User: A tryptophan on a β-strand stands out in this site on a nuclear transport factor 2 family protein from Bacillaceae. Here are the sequences, numbered sequentially rather than by an antibody scheme.

Target: MDTIQEVLDQYYKSWNEGFKSKNGDDIRKYLSKSFIGFWGNSNLNHPEQYDYHYDINAVLQQYDENTEMTLEPLSITERNNGDEHIILGTKVSIINGSPAYAKCMFIWRREENNWKLLREFIEIEK

Starting nanobody: QVQLQESGGGLVQAGGSLRLSCAASGTIISDYNTGWYRQAPGKERELVASILFPGITKYADSVKGRFTISRDNAKNTVYLQMNSLKPEDTAVYYCAVQRGFPGSGSSSYSYWGQGTQVTVSS

Modelled complex:
Amino acid sequence: MDTIQEVLDQYYKSWNEGFKSKNGDDIRKYLSKSFIGFWGNSNLNHPEQYDYHYDINAVLQQYDENTEMTLEPLSITERNNGDEHIILGTKVSIINGSPAYAKCMFIWRREENNWKLLREFIEIEK
Amino acid sequence: QVQLQESGGGLVQAGGSLRLSCAASGTIISDYNTGWYRQAPGKERELVASILFPGITKYADSVKGRFTISRDNAKNTVYLQMNSLKPEDTAVYYCAVQRGFPGSGSSSYSYWGQGTQVTVSS
């Protein structure tokens, strides 16, 4: 079983390859079937919600092939007897040569013998 | 409710210019990805130009140098200035608003206007 750091590296690699291929199949396999994500910014009172079935290909289509995404973790906290990791950090994306930032929280959960992304919370910075 | 209203389409001679407008209500467009798409009869809808959060512009190769996307945040309106129009630019043009950030599922949700016809005669 890969460590949480190895899975994070593989997950962001799958996104960065997806921006080139426009195919999100390798990305979706990291999502729990119970996945729920939230998107917001400092101006919104109610973030928008999405689930396991979101259209990853539609996301990939908006950005060019040179798009790169990384996570700068602030903390990784274990809970539930090591079956979950709570990750706080900053997502950094290079879009057409320019950086964009979001404050993020993630929950990764052990499901059988794999780490799966269970929750994400994305707050974009203006 | 997000509502988008396109205007400014019409009939124009090749080489001419048009400016499309998309007035938005129910959202603040500067917080989102916004853009113009077009669909000619029998063809797939395609991206023409977009402003990606936080203000990054992107253009289809077929319109680079001829079309300019811009945004007036005070009027909550996005524009497409179309110069040097060609018959192959004939299409219905749609405004779209998408929430998103790379690697975020929110950008899979799109809000669309009703479209405005642009016809370029030879």

How does the binder sit?

Advisor: Its CDR1 meets that tryptophan, target W39, CDR2 lies against target Y63 and I95, and CDR3 reaches across strands and helices. All structures and binding effects here are computed estimates, untested by experiment.

User: What does Y32→F/G100→L/S104→A/S108→A do to the binder?

Advisor: Binder Y32 packs against target W39 and S108 against target D55, while G100 and S104 only graze the site. The design scores far below the start, with no reliable pose. Larger side chains may crowd CDR3, but no single replacement can be blamed.

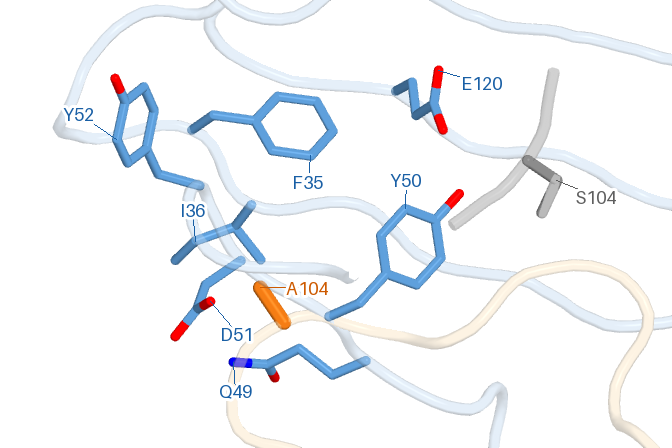
S104→A overlaid on the earlier pose near target Y50 and E120, with the old side chain gray, the new orange and target residues blue. Only one of the repeated predictions is pictured each time, with dashes for its possible hydrogen bonds; the text follows the consensus of the predictions, so the two can differ.

User: And D31→G/F53→L/Y109→V/Y111→F?

Advisor: Binder D31 and F53 both meet target K126, D31 through a salt bridge, and F53 also covers target I124. Y109 and Y111 contribute little contact. Predicted affinity decreases sharply, and the pose is uncertain. Losing a charge pair and an aromatic ring together may contribute.

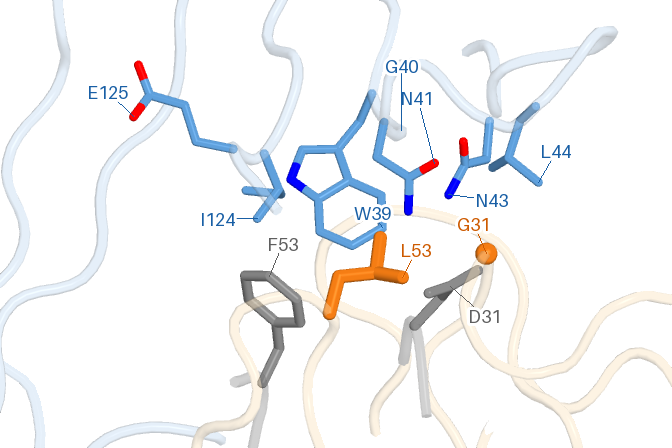
F53→L and D31→G near target N41 and I124.

User: What about S30→N/Y32→T/F101→L/P102→V?

Advisor: Binder S30 has no steady partner and Y32 touches target W39. In CDR3, F101 lies against target K91, A102 and I124, and P102 against target F19, Y63 and I95. This is predicted to destabilize the complex greatly. No dependable pose emerges, perhaps because ring packing and proline's rigidity go together.

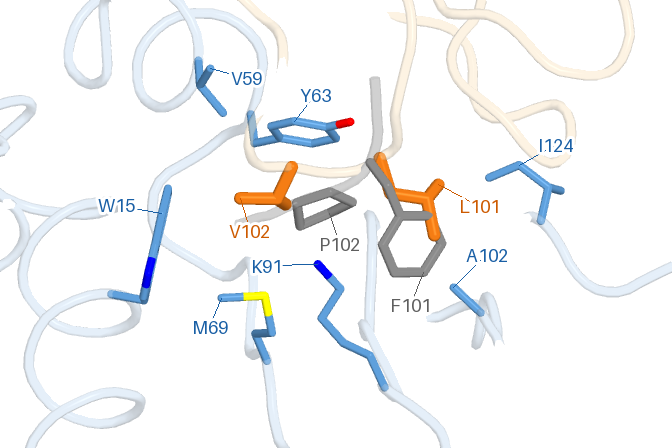
F101→L and P102→V near target Y63, K91 and I124.

User: How does D31→T/Y109→R fare?

Advisor: Binder D31 contacts target N41 and K126, while Y109 skims target Q49 and Y50. Predicted affinity is essentially unchanged, so the start stays. T31 hydrogen-bonds to target N41 and packs on W39 and I124, possibly offsetting the lost salt bridge. R109 finds no lasting partner.

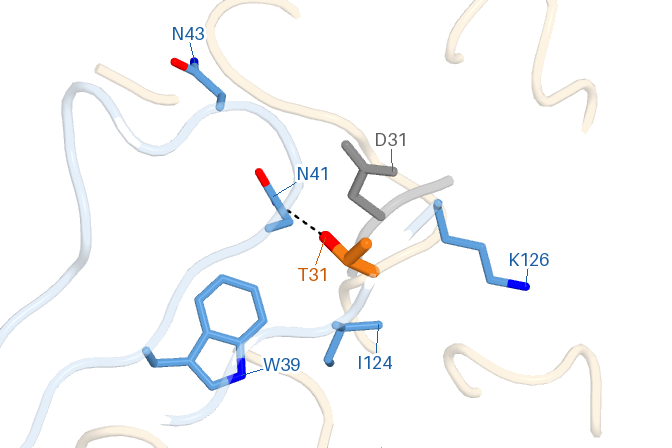
D31→T near target W39, N41 and K126.

User: What happens with P54→I/S107→N?

Advisor: Binder P54 in CDR2 brushes target A100, and S107 hydrogen-bonds to target Q62. The modelled interaction gets stronger, making this the best design so far. I54 packs on target I95 and binder F53 gains target A100, while N107 trades its bonds for light contact around target Y50. Better hydrophobic packing is a plausible cause, though neither replacement is isolated.

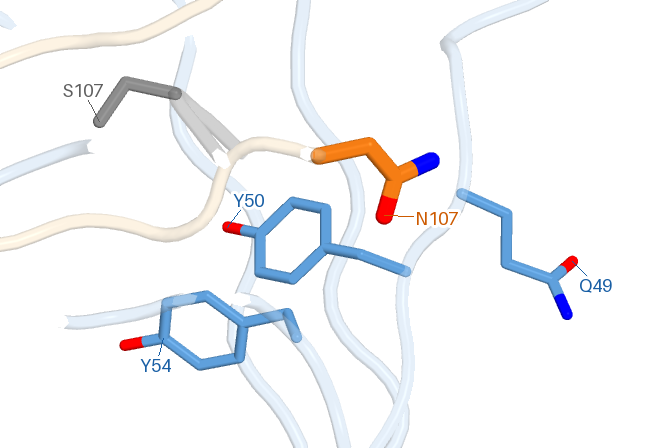
S107→N near target Q49, Y50 and Y54, with the old binder overlaid on the new pose.

User: Building on that, I54→F/G105→K?

Advisor: Binder I54 rests on target I95, and the G105 backbone bonds to target Y50. The predicted effect is strongly negative. F54 reaches target I95 and A100, but the pose shifts, K105 loses the backbone bond and binder L52 leaves target Y63. Added bulk may displace the loops.

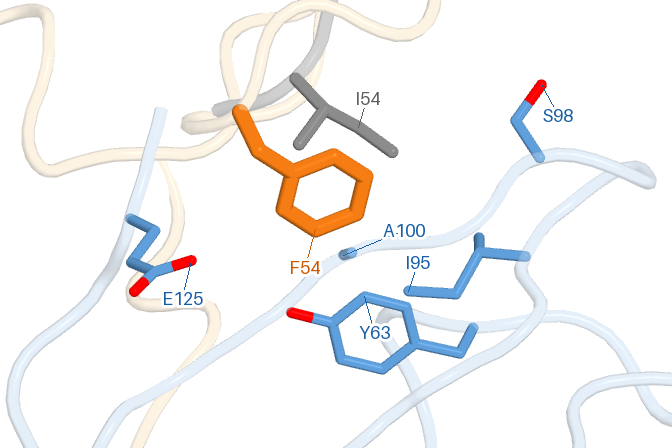
I54→F near target Y63, I95 and A100.

User: And F53→L/K58→R/G100→R/S104→A?

Advisor: Binder F53 covers target I95, A100 and I124, and S104 meets target I122. K58 lightly touches target D64, as G100 does target W39 and Y63. This scores far below the best design so far and cannot be placed reliably. Arginine may be too large for the space at binder position 100.

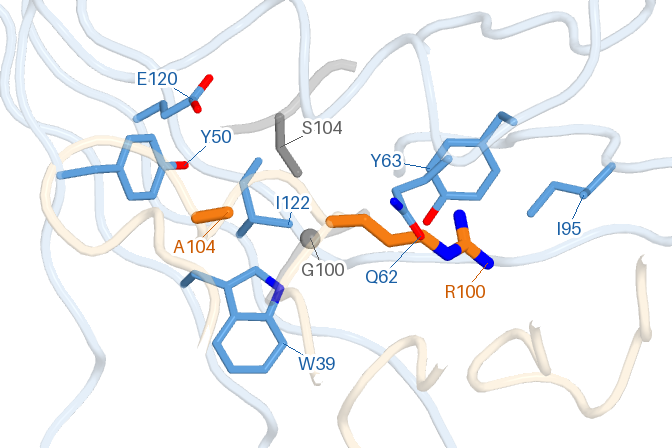
S104→A and G100→R overlaid on the earlier pose near target W39, Y63 and I122.

User: What does Y32→K/I56→V do?

Advisor: Binder Y32 packs on target W39 and now hydrogen-bonds to E48, while I56 touches target I95 and N96. Predicted affinity decreases. K32 still meets target W39 but forms no bond to E48, despite the opposite charge. The shorter V56 loses target I95. Either loss could matter.

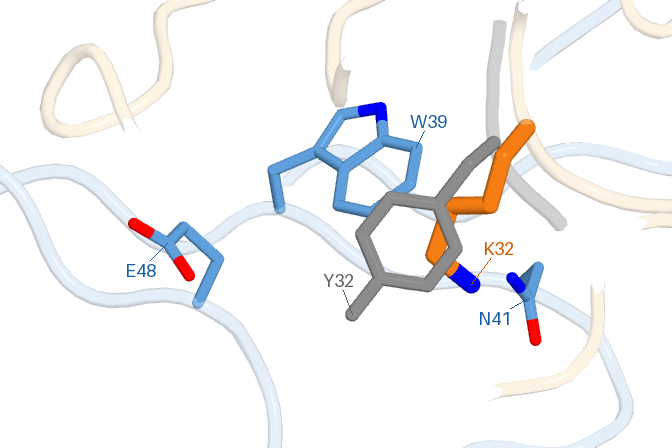
Y32→K near target W39 and E48.

User: How about I54→V/Q98→L/S104→G/Y109→F?

Advisor: Binder I54 contacts target I95, Q98 hydrogen-bonds to target Q62, S104 touches target I122, and Y109 has no steady partner. The combination is predicted to stabilize the complex and becomes the best design so far. V54 keeps target I95, L98 packs on target Q62, and F109 settles against the helix at target A58, V59 and Q62. G104 only skims the site. Covering that helix with nonpolar side chains may help, though the credit cannot be divided.

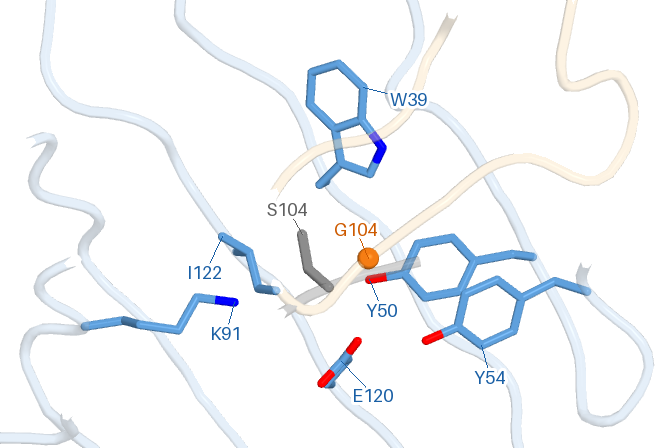
S104→G near target W39, Y50 and I122.

User: From there, D31→M/G105→M/N107→F/F109→S?

Advisor: Binder D31 bonds to target N41 and K126, and the G105 backbone to target W39. N107 bonds to the backbone of target Q49 and D51, and F109 covers the helix. The modelled interaction gets much weaker. The pose shifts: M31 packs around target N41, M105 barely reaches the helix, and F107 and S109 lose contact. The vanished polar anchors and helix packing probably both matter.

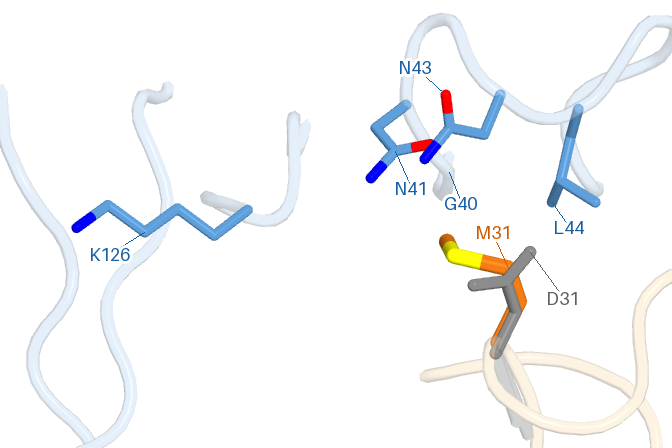
D31→M near target N41, L44 and K126.

User: What about Y32→F/L98→T?

Advisor: Binder Y32 packs on target W39, L44 and E48, hydrogen-bonding to the last, and L98 lies on target Q62. Predicted affinity decreases steeply. F32 has no steady contact and T98 hardly reaches target Q62. The tyrosine hydroxyl may hold the ring in place, but position 98 changes too.

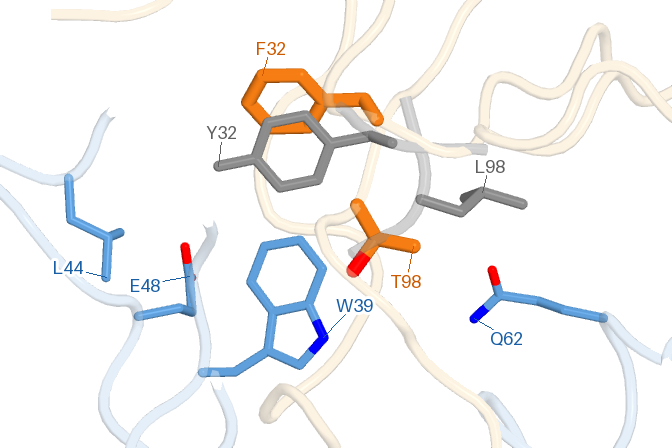
Y32→F and L98→T near target W39, E48 and Q62.

User: And F101→L/G103→N?

Advisor: Binder F101 sits among target W39, K91, A102, I122 and I124, while G103 lightly touches target W15, M69 and their neighbors. The design scores far below the best design so far. L101 loses that packing, N103 only brushes target Y54, and binder P102 leaves target I95. The CDR3 tip seems unable to seat properly.

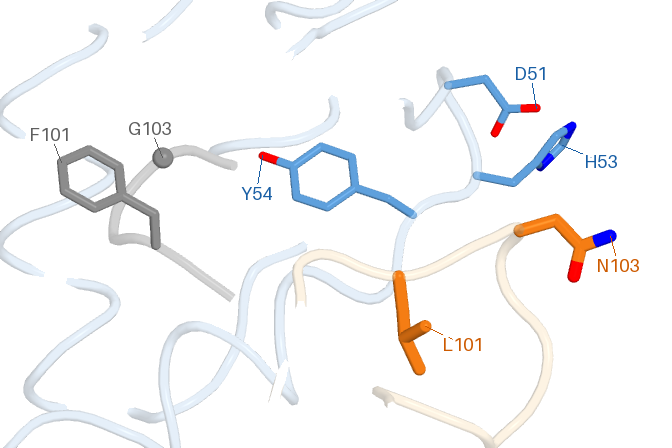
F101→L and G103→N near target D51, H53 and Y54, with the old binder overlaid on the new pose.

User: What follows from I28→W/V54→W/G103→N/S106→N?

Advisor: Binder I28 grazes target N43 and G103 target W15. V54 packs on target I95, and S106 bonds to target E48. The predicted effect is large and negative. W28 finds no partner and N106 switches to the target Q49 backbone. W54 adds target Y63 and A100, and N103 packs on target W15 and bonds to K91. Yet binder F53, N33 and K58 lose contacts, suggesting that bulk here disturbs the fit elsewhere.

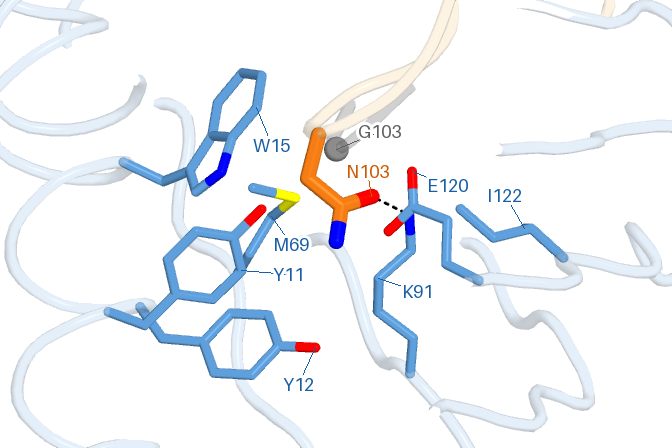
G103→N near target W15, M69 and K91.

User: How does D31→N/Y32→R/G105→A/F109→I compare?

Advisor: Binder D31 pairs with target K126, Y32 and G105 engage target W39, and F109 meets target A58, V59 and Q62. It is predicted to destabilize the complex severely. Without a trustworthy pose the cause is unclear, though several anchors change at once.

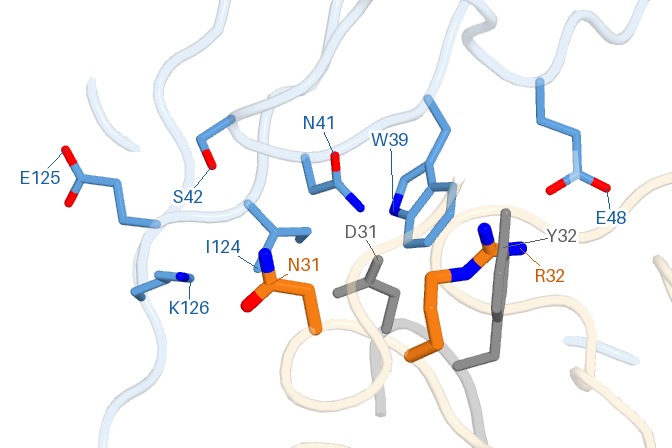
D31→N and Y32→R near target W39, E48 and K126.

User: And N33→W/R99→K/F101→G/G104→Y?

Advisor: Binder N33 bonds to target Q62 and Y63, and R99 forms a salt bridge with target E48. F101 packs between target W39 and I124, and G104 skims target Y50. The modelled interaction gets far weaker, and placement is uncertain. Removing a well-packed ring while adding rings at small residues probably spoils the fit.

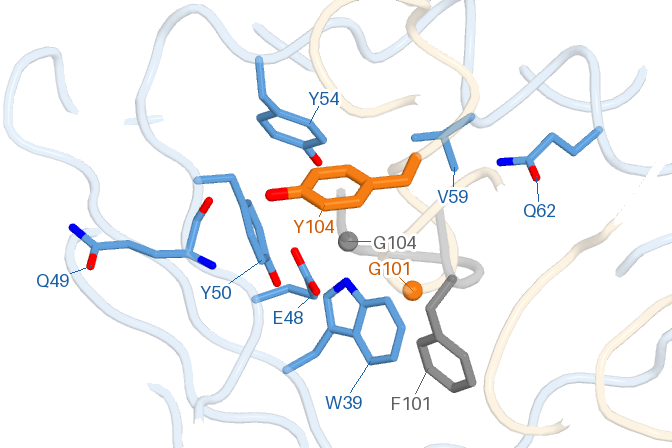
G104→Y and F101→G overlaid on the earlier pose near target W39, Y50 and V59.

User: What does G103→S/F109→L do?

Advisor: Binder G103 lies loosely by target W15, M69 and K91, and F109 spans target A58, V59 and Q62. Predicted affinity decreases greatly. S103 packs on target W15 and M69 and bonds to Y54 and K91, but L109 retains only target A58. The lost helix coverage may outweigh those gains, or the loop may need glycine's flexibility.

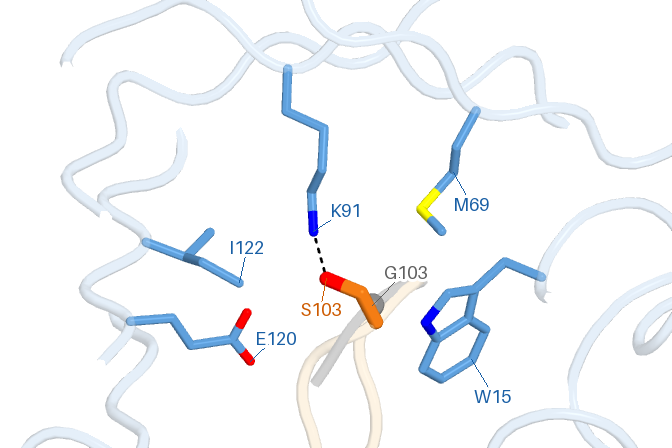
G103→S near target W15, M69 and K91.

User: And F101→W/G105→L?

Advisor: Binder F101 contacts target W39, K91, A102, I122 and I124, and the G105 backbone bonds to target W39. The predicted effect is strongly negative. W101 keeps target W39 and I124 and adds A100, but loses the rest. L105 packs on target W39 and bonds instead to Y50. Contacts from binder Y32, N33 and F53 also slip, suggesting the larger residues push neighboring loops aside.

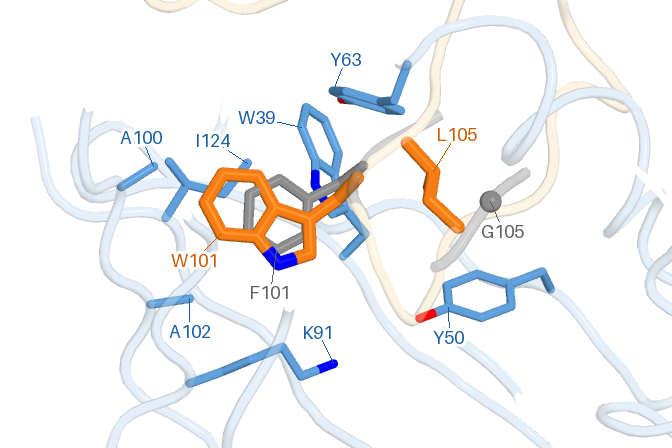
F101→W and G105→L near target W39, K91 and I124.

User: Which design comes out best, and what does this target want?

Advisor: The one carrying P54→V/Q98→L/S104→G/S107→N/Y109→F scores far above the start and has a confidently modelled interface.

Final nanobody: QVQLQESGGGLVQAGGSLRLSCAASGTIISDYNTGWYRQAPGKERELVASILFVGITKYADSVKGRFTISRDNAKNTVYLQMNSLKPEDTAVYYCAVLRGFPGGGSNSFSYWGQGTQVTVSS

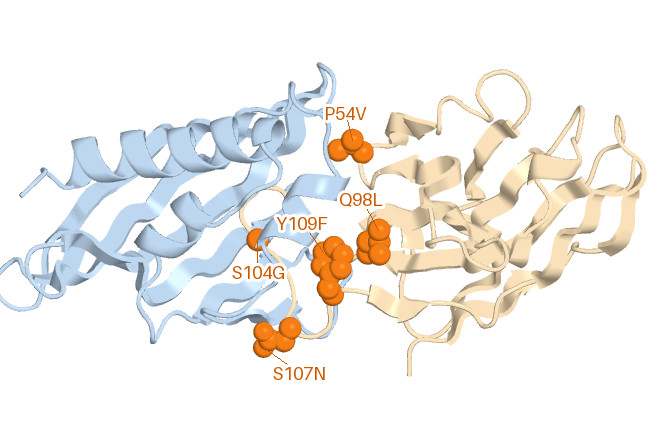
The final complex, with the target pale blue, the binder pale orange and side chains that differ from the start as orange spheres.

The predictions favor aromatic packing at several patches: binder Y32 on target W39 and L44, with a hydrogen bond to E48; binder F53 and F101 around target I124; and binder F109, beside L98, on the helix at target Q62. Binder P102 packs by target Y63 and I95, and a modest branched side chain, valine or isoleucine, suits binder position 54.

Polar anchors complete the modelled fit: binder R99 and S106 at target E48, N33 at target Q62 and Y63, and N107 along the target Q49 to D51 backbone. Binder D31 pairs with target K126, though a design with threonine there scores about the same.

The predictions disfavor designs that put large aromatics at binder position 54, replace Y32, F53 or F101, or add side chains at the CDR3 glycines 100 and 103 to 105. Since replacements always come in groups, these preferences remain inferences, and extra local contacts often accompany a weaker predicted complex.